Side-chain replacements in a nanobody against a DUF2188 protein

The target was a DUF2188 domain-containing protein from Actinomycetes: MAWSWRYEGVDGQPVDGPAETFSSQADAESWIGQAWRELGAGGVAQVTLVEDDRVDYTMSLLPAE

The starting nanobody, numbered sequentially along its chain, was: QVQLVESGGGLVQAGGSLRLSCAASGFIYRIFLMGWYRQAPGKQRELVAAITYGGGIAYADFVKGRFTISRGNAKNTVYLQMNSLSVEDTAVYYCATIIPDRRRKESYHYWGQGTQVTVSS

All structures and outcomes here were computed rather than measured, so they reflect only a model's estimate of binding.

The first candidate was F32T+Y53F. In the nanobody's CDR1, Phe32 lay against target Ile32, Gly33, Trp36, Met59 and Leu61, while Tyr53 in CDR2 rested on target Glu29 and Ser30. The pair ranked far lower than the start, which remained the incumbent. No reliable pose emerged. Threonine was probably too small and polar for that hydrophobic patch, though the missing tyrosine hydroxyl may also have mattered.

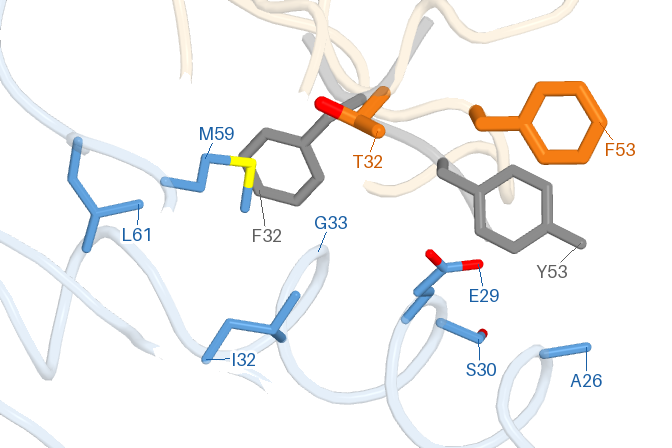
F32T+Y53F laid onto the starting pose near target Glu29, Ile32 and Met59, with old side chains gray, new ones orange and target residues blue. These views use one predicted model apiece and draw its polar contacts as dashes; the description keeps to bonds found in a majority of the models.

G54N replaced a CDR2 glycine whose backbone hydrogen-bonded to target Gln34. Predicted affinity decreased, and the model could not place the nanobody with confidence. The loop may have depended on glycine's small size or backbone freedom.

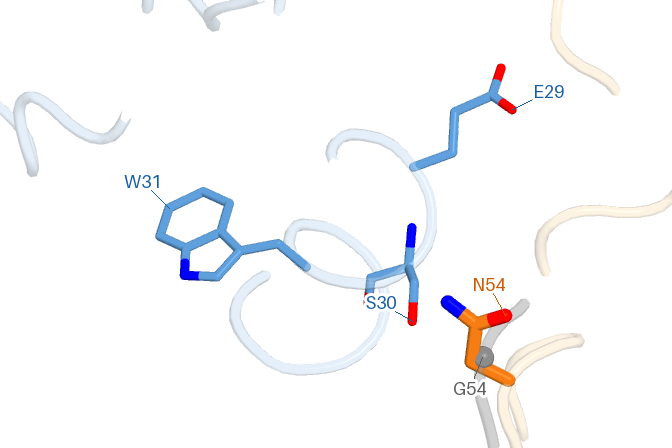
G54N laid onto the starting pose near target Glu29, Ser30 and Trp31.

R30W+H109W changed two loops. Arg30 in CDR1 formed a salt bridge with target Glu29, and His109 in CDR3 hydrogen-bonded to the target backbone at Ser60, Leu62 and Ala64. By the model, this candidate was far more likely to bind, and it became the incumbent. Trp30 lay against Glu29, while Trp109 kept the bonds to Ser60 and Leu62, gave up Ala64 and covered target Leu61, Leu62 and Pro63. Binder Phe32 lost touch with target Trp36 and Leu61. An indole plausibly suited the nonpolar target loop by offering a broad face along with a hydrogen-bond donor, but neither replacement was tested alone.

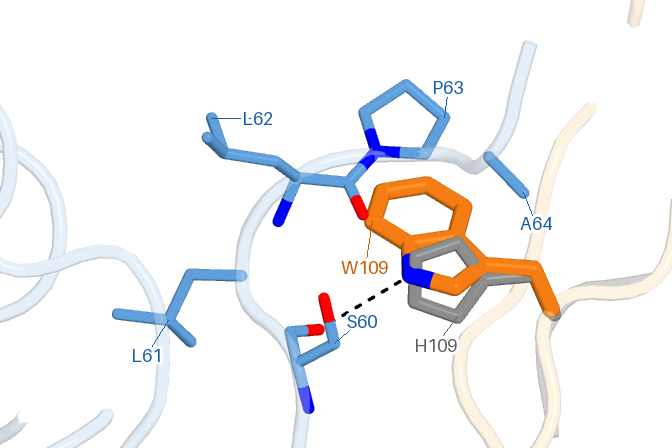
H109W beside the target segment from Ser60 to Ala64.

D101R reversed the charge of a CDR3 residue that had no stable contact with the target. The calculation strongly disfavored it. Arg101 only grazed target Asp56 and Tyr57. Binder Arg102 came off Tyr57 and Leu47 off target Arg37, although new packing appeared elsewhere on target Tyr57 and Trp36. A longer, positive side chain may have disturbed a loop already rich in arginine.

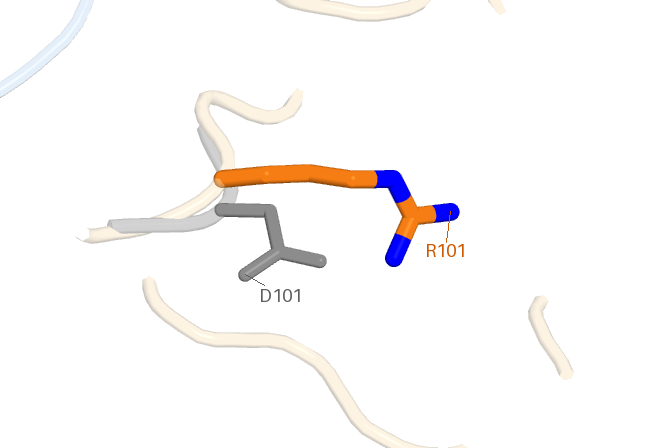
D101R, with no target residue near enough to be drawn.

Next came G56N+A58V in CDR2, where Gly56 brushed target Gly33 and Gln34, and Ala58 sat against target Arg37. Predicted affinity fell sharply. Asn56 now packed against Gly33 and Gln34, and Val58 reached target Trp36 as well as Arg37. These added contacts did not explain the loss, though larger residues may have fitted poorly so close to the helix.

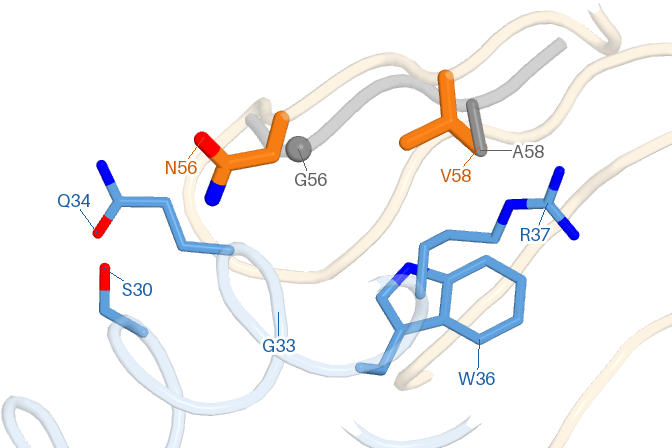
G56N+A58V against target Gly33, Gln34, Trp36 and Arg37.

A50S added a hydroxyl to a CDR2 alanine at the edge of target Trp36. It ranked far below the incumbent and gave no dependable pose. One possible cause was the cost of burying a polar group without a partner beside the indole.

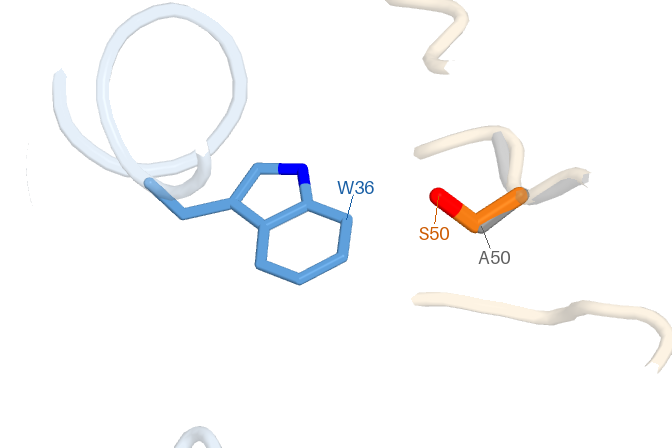
A50S laid onto the incumbent's pose beside target Trp36.

Y53G+W109H removed the CDR2 ring lying on target Glu29 and Ser30, and restored histidine where Trp109 covered target Leu61 to Pro63. The combination was expected to reduce affinity greatly. Gly53 made no lasting contact, and His109 held only target Pro63 and Ala64. Binder Tyr29 gained hydrogen bonds to target Gln25 and Glu29, but Ile98 left target Met59, among other shifts. Losing aromatic surface at two separate sites probably loosened the fit.

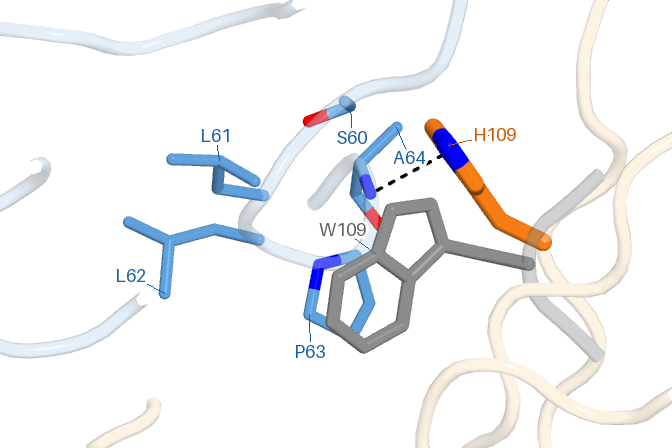
W109H alongside target Ser60 to Ala64.

W30R+Y53N replaced the two binder aromatics resting on target Glu29, of which Tyr53 also touched target Ser30. This candidate ranked lower. Arg30 recovered its salt bridge, but Asn53 barely reached the helix, and CDR3 lost contacts with target Tyr57 and Ser60. The charge pair apparently did not make up for the lost ring packing.

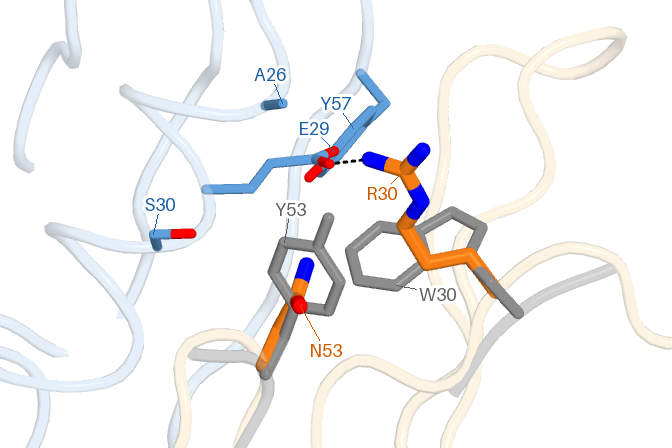
W30R+Y53N near target Ala26, Glu29, Ser30 and Tyr57.

F32W+G54N enlarged the CDR1 ring that sat on target Ile32, Gly33 and Met59, and replaced the glycine bonded to target Gln34. The model judged binding much less likely and found no convincing pose. G54N had already been unfavorable alone in the starting design, so any crowding by the tryptophan remained conjecture.

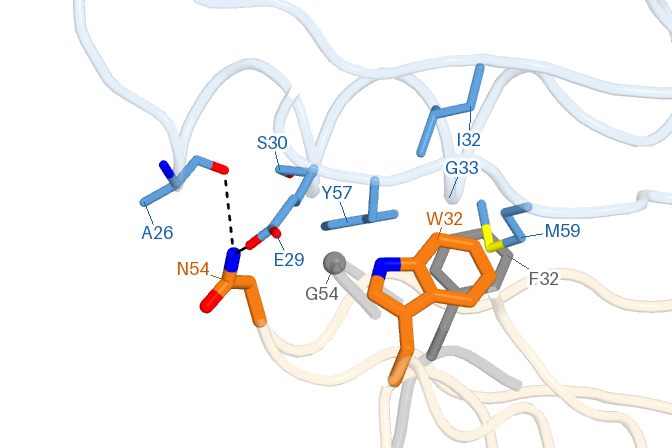
F32W+G54N with target Ser30, Ile32, Gly33 and Met59.

R102H+S107L altered the stretch of CDR3 along the target's strand. Arg102 formed a salt bridge with target Asp56, hydrogen-bonded to Gln25 and lay on Tyr57, close to the like charge of Arg54. Binder Ser107 paired its backbone with target Thr58, touched Met59 and bonded to the Ser60 backbone. Predicted affinity decreased steeply. His102 had no stable partner, Leu107 touched Tyr57 and Met59 without the serine's hydrogen bonds, and binder Trp109 slipped off target Leu61. Weakened strand pairing was a plausible cause.

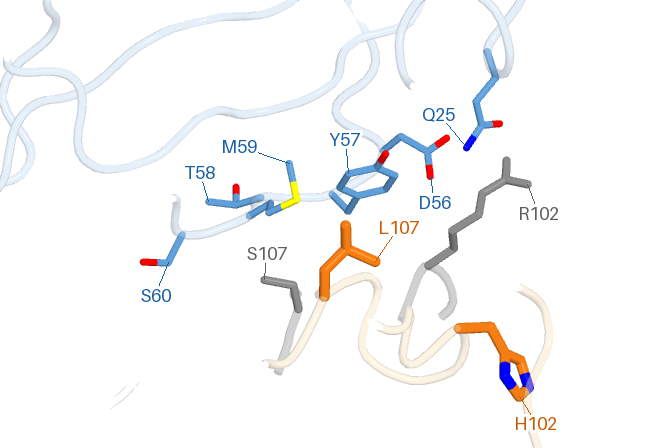
R102H+S107L beside target Gln25 and Asp56 to Ser60.

R102N+K105L removed two positive charges from CDR3: the arginine paired with target Asp56, and a lysine that lay against Asp56 and shared a backbone hydrogen bond with target Thr58. It was heavily disfavored by the calculation. Without a trustworthy pose the reason was uncertain, but the acidic Asp56 may have been left poorly matched.

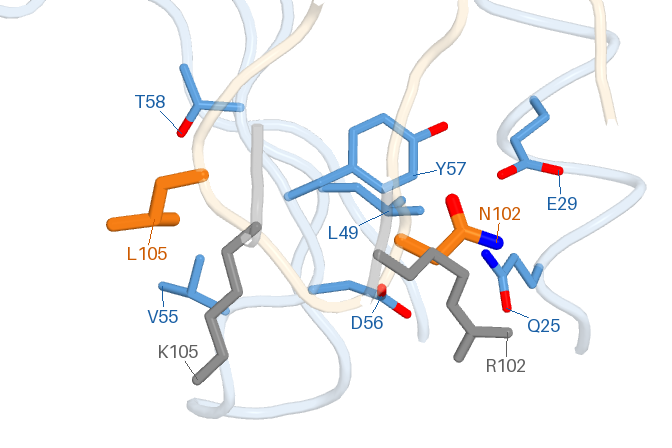
R102N+K105L laid onto the incumbent's pose near target Gln25, Asp56 and Thr58.

In CDR1, W30R+F32L exchanged the tryptophan on target Glu29 and the phenylalanine on target Ile32, Gly33 and Met59. The candidate ranked far lower, and its placement was unresolved. Leucine may have been a poor substitute for a flat ring, although the loss of Trp30 could have contributed.

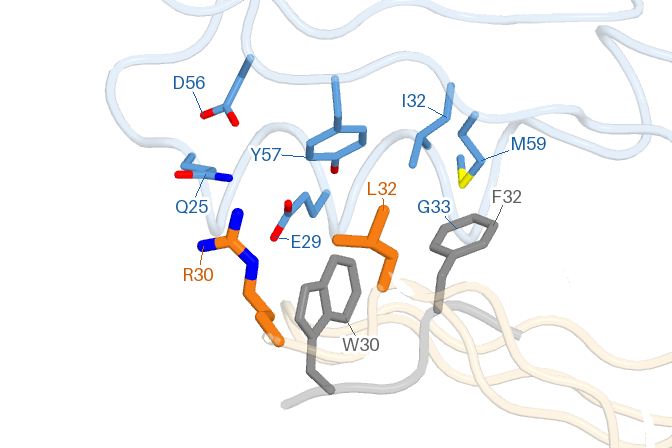
W30R+F32L near target Glu29, Ile32, Gly33 and Met59.

F32V+I98L changed two binder residues that converged on target Met59, one from CDR1 and one from CDR3. A large reduction in affinity was predicted, again with no reliable pose. Both new side chains were hydrophobic, which suggested that this patch was sensitive to shape and volume too.

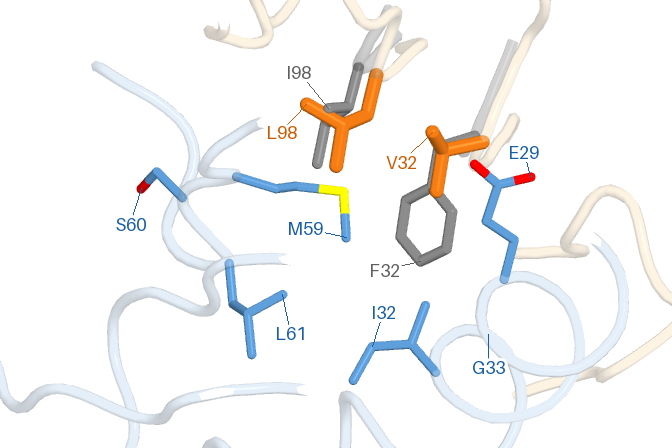
F32V+I98L around target Ile32, Met59 and Leu61.

D101E+R102Y lengthened the CDR3 aspartate that had no steady target partner and put a ring where Arg102 met target Gln25, Asp56 and Tyr57. By the model, binding became far less likely. The complex was too uncertain to interpret, so the cost could have come from tyrosine's bulk, an altered loop shape or both.

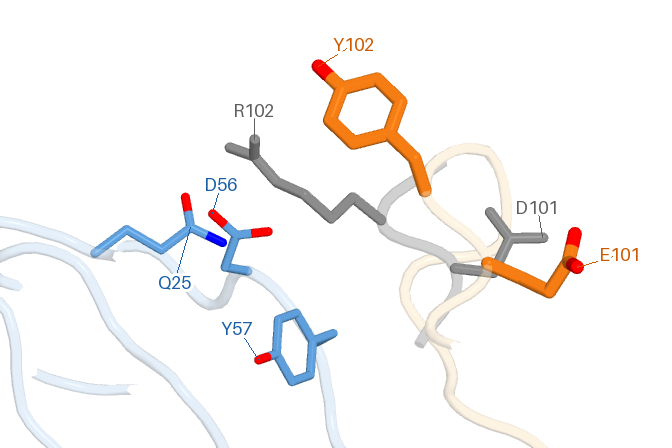
D101E+R102Y near target Gln25, Asp56 and Tyr57.

R102N+K105M again neutralized the two CDR3 residues touching target Asp56, this time with an unbranched chain in place of lysine. It ranked far below the incumbent and could not be placed confidently. With methionine and leucine faring alike, the shared asparagine or the lost charges seemed likelier causes than branching.

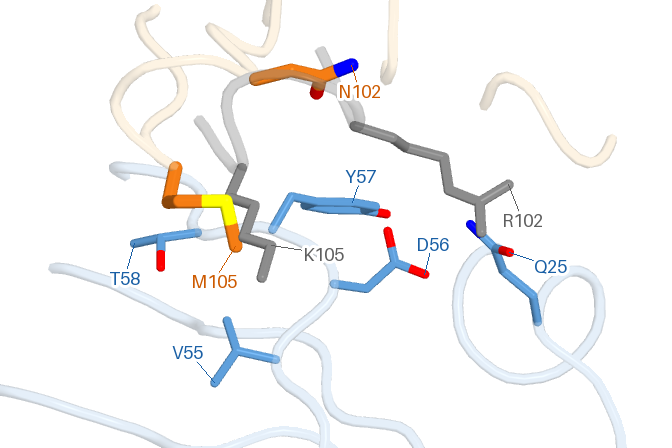
R102N+K105M beside target Gln25 and Val55 to Thr58.

R102H+E106T replaced the arginine bridging to target Asp56, together with a CDR3 glutamate that skimmed target Tyr57 and Thr58. Predicted affinity increased, and this candidate became the incumbent. His102 only lightly touched Asp56 and Tyr57, and Thr106 stayed peripheral, so the contacts offered little explanation. Less repulsion from target Arg54, or threonine's preference for extended backbone, may have helped. The result also cast suspicion on S107L in the earlier pairing with R102H.

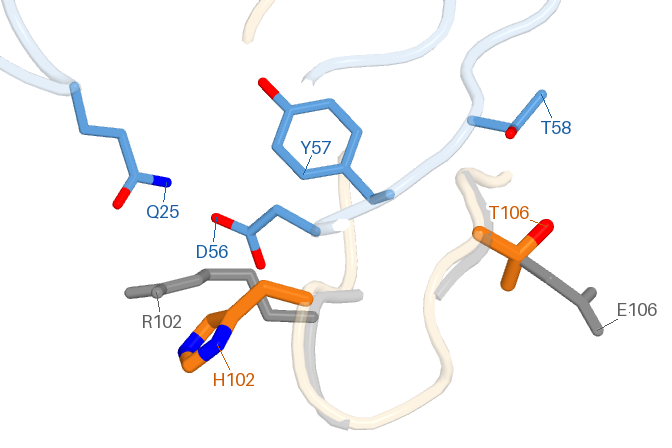
R102H+E106T near target Gln25, Asp56, Tyr57 and Thr58.

D101Y put a ring on the CDR3 position that now just reached target Tyr57. The calculation disfavored it. Tyr101 made no firmer contact, although framework Tyr37 gained one with target Pro63. As with the other replacements here, the larger residue may have suited the loop's conformation less well than aspartate.

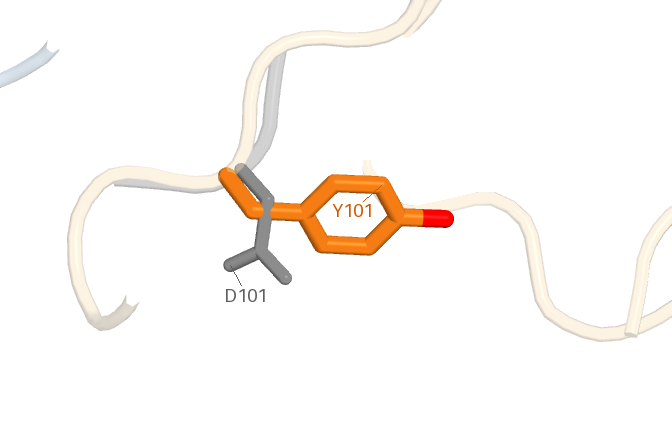
D101Y, with no target residue within drawing distance.

W30R+K105T changed the CDR1 tryptophan on target Glu29 and the CDR3 lysine that engaged target Asp56 and Thr58. The pair was expected to reduce affinity substantially. Arg30 formed its salt bridge and binder Tyr37 met target Pro63, but Thr105 lost both the Asp56 packing and the backbone bond to Thr58. A frayed strand pairing probably added to any cost of removing the tryptophan.

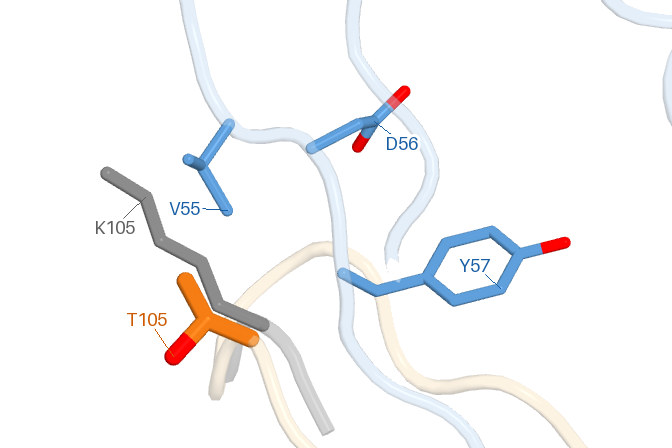
K105T beside target Val55, Asp56 and Tyr57.

Y29D placed an acid in CDR1, where Tyr29 had no persistent target contact in the incumbent. It ranked higher and was carried forward. Asp29 had no steady contact either, so any benefit was presumably indirect, perhaps through loop conformation or overall charge.

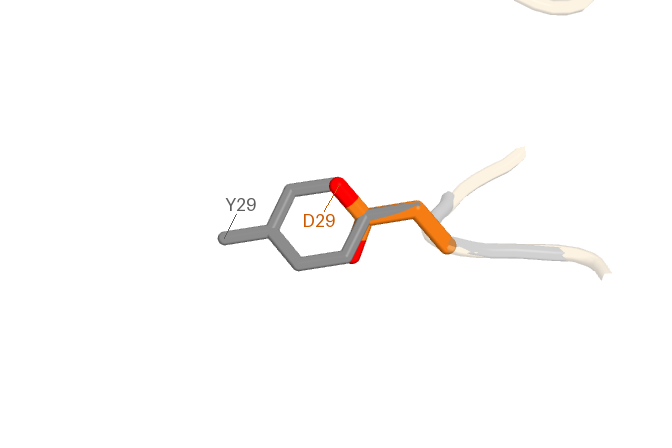
Y29D, with no target residue close enough to appear.

The best design overall carried Y29D+R30W+R102H+E106T+H109W and ranked far above the start, with a confidently predicted interface: QVQLVESGGGLVQAGGSLRLSCAASGFIDWIFLMGWYRQAPGKQRELVAAITYGGGIAYADFVKGRFTISRGNAKNTVYLQMNSLSVEDTAVYYCATIIPDHRRKTSYWYWGQGTQVTVSS

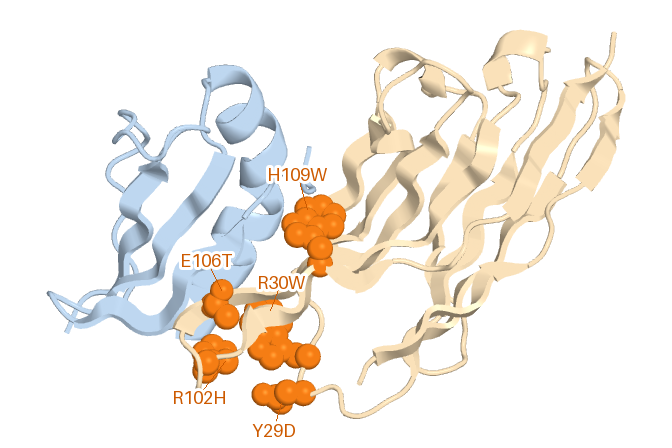
The final complex, with the target pale blue, the nanobody pale orange and side chains that differ from the start as orange spheres.

Taken together, the predictions favored a binder that covered the target's helix with aromatic rings and paired CDR3 with its strand. On the helix, binder Trp30 and Tyr53 lay over target Glu29, and Phe32 spanned target Ile32, Gly33 and the strand's Met59, with binder Ile98 alongside. Binder Leu33, Leu47, Thr52 and Ala58 covered target Trp36 and Arg37. Along the strand, binder Lys105 and Ser107 made backbone bonds to target Thr58, and in the final model His102 hydrogen-bonded to target Gln25 and Asp56 and joined binder Pro100 on target Tyr57. The target loop from Leu61 to Pro63 was best matched by a large aromatic donor, binder Trp109, supported by Trp111.

The calculations also preferred small residues at binder positions 50, 54, 56 and 58, and aspartate at 29 and 101. They disfavored candidates that replaced Phe32 or Tyr53, traded Trp30 for a salt bridge, or disturbed Lys105 and Ser107, although those lessons rested on paired replacements.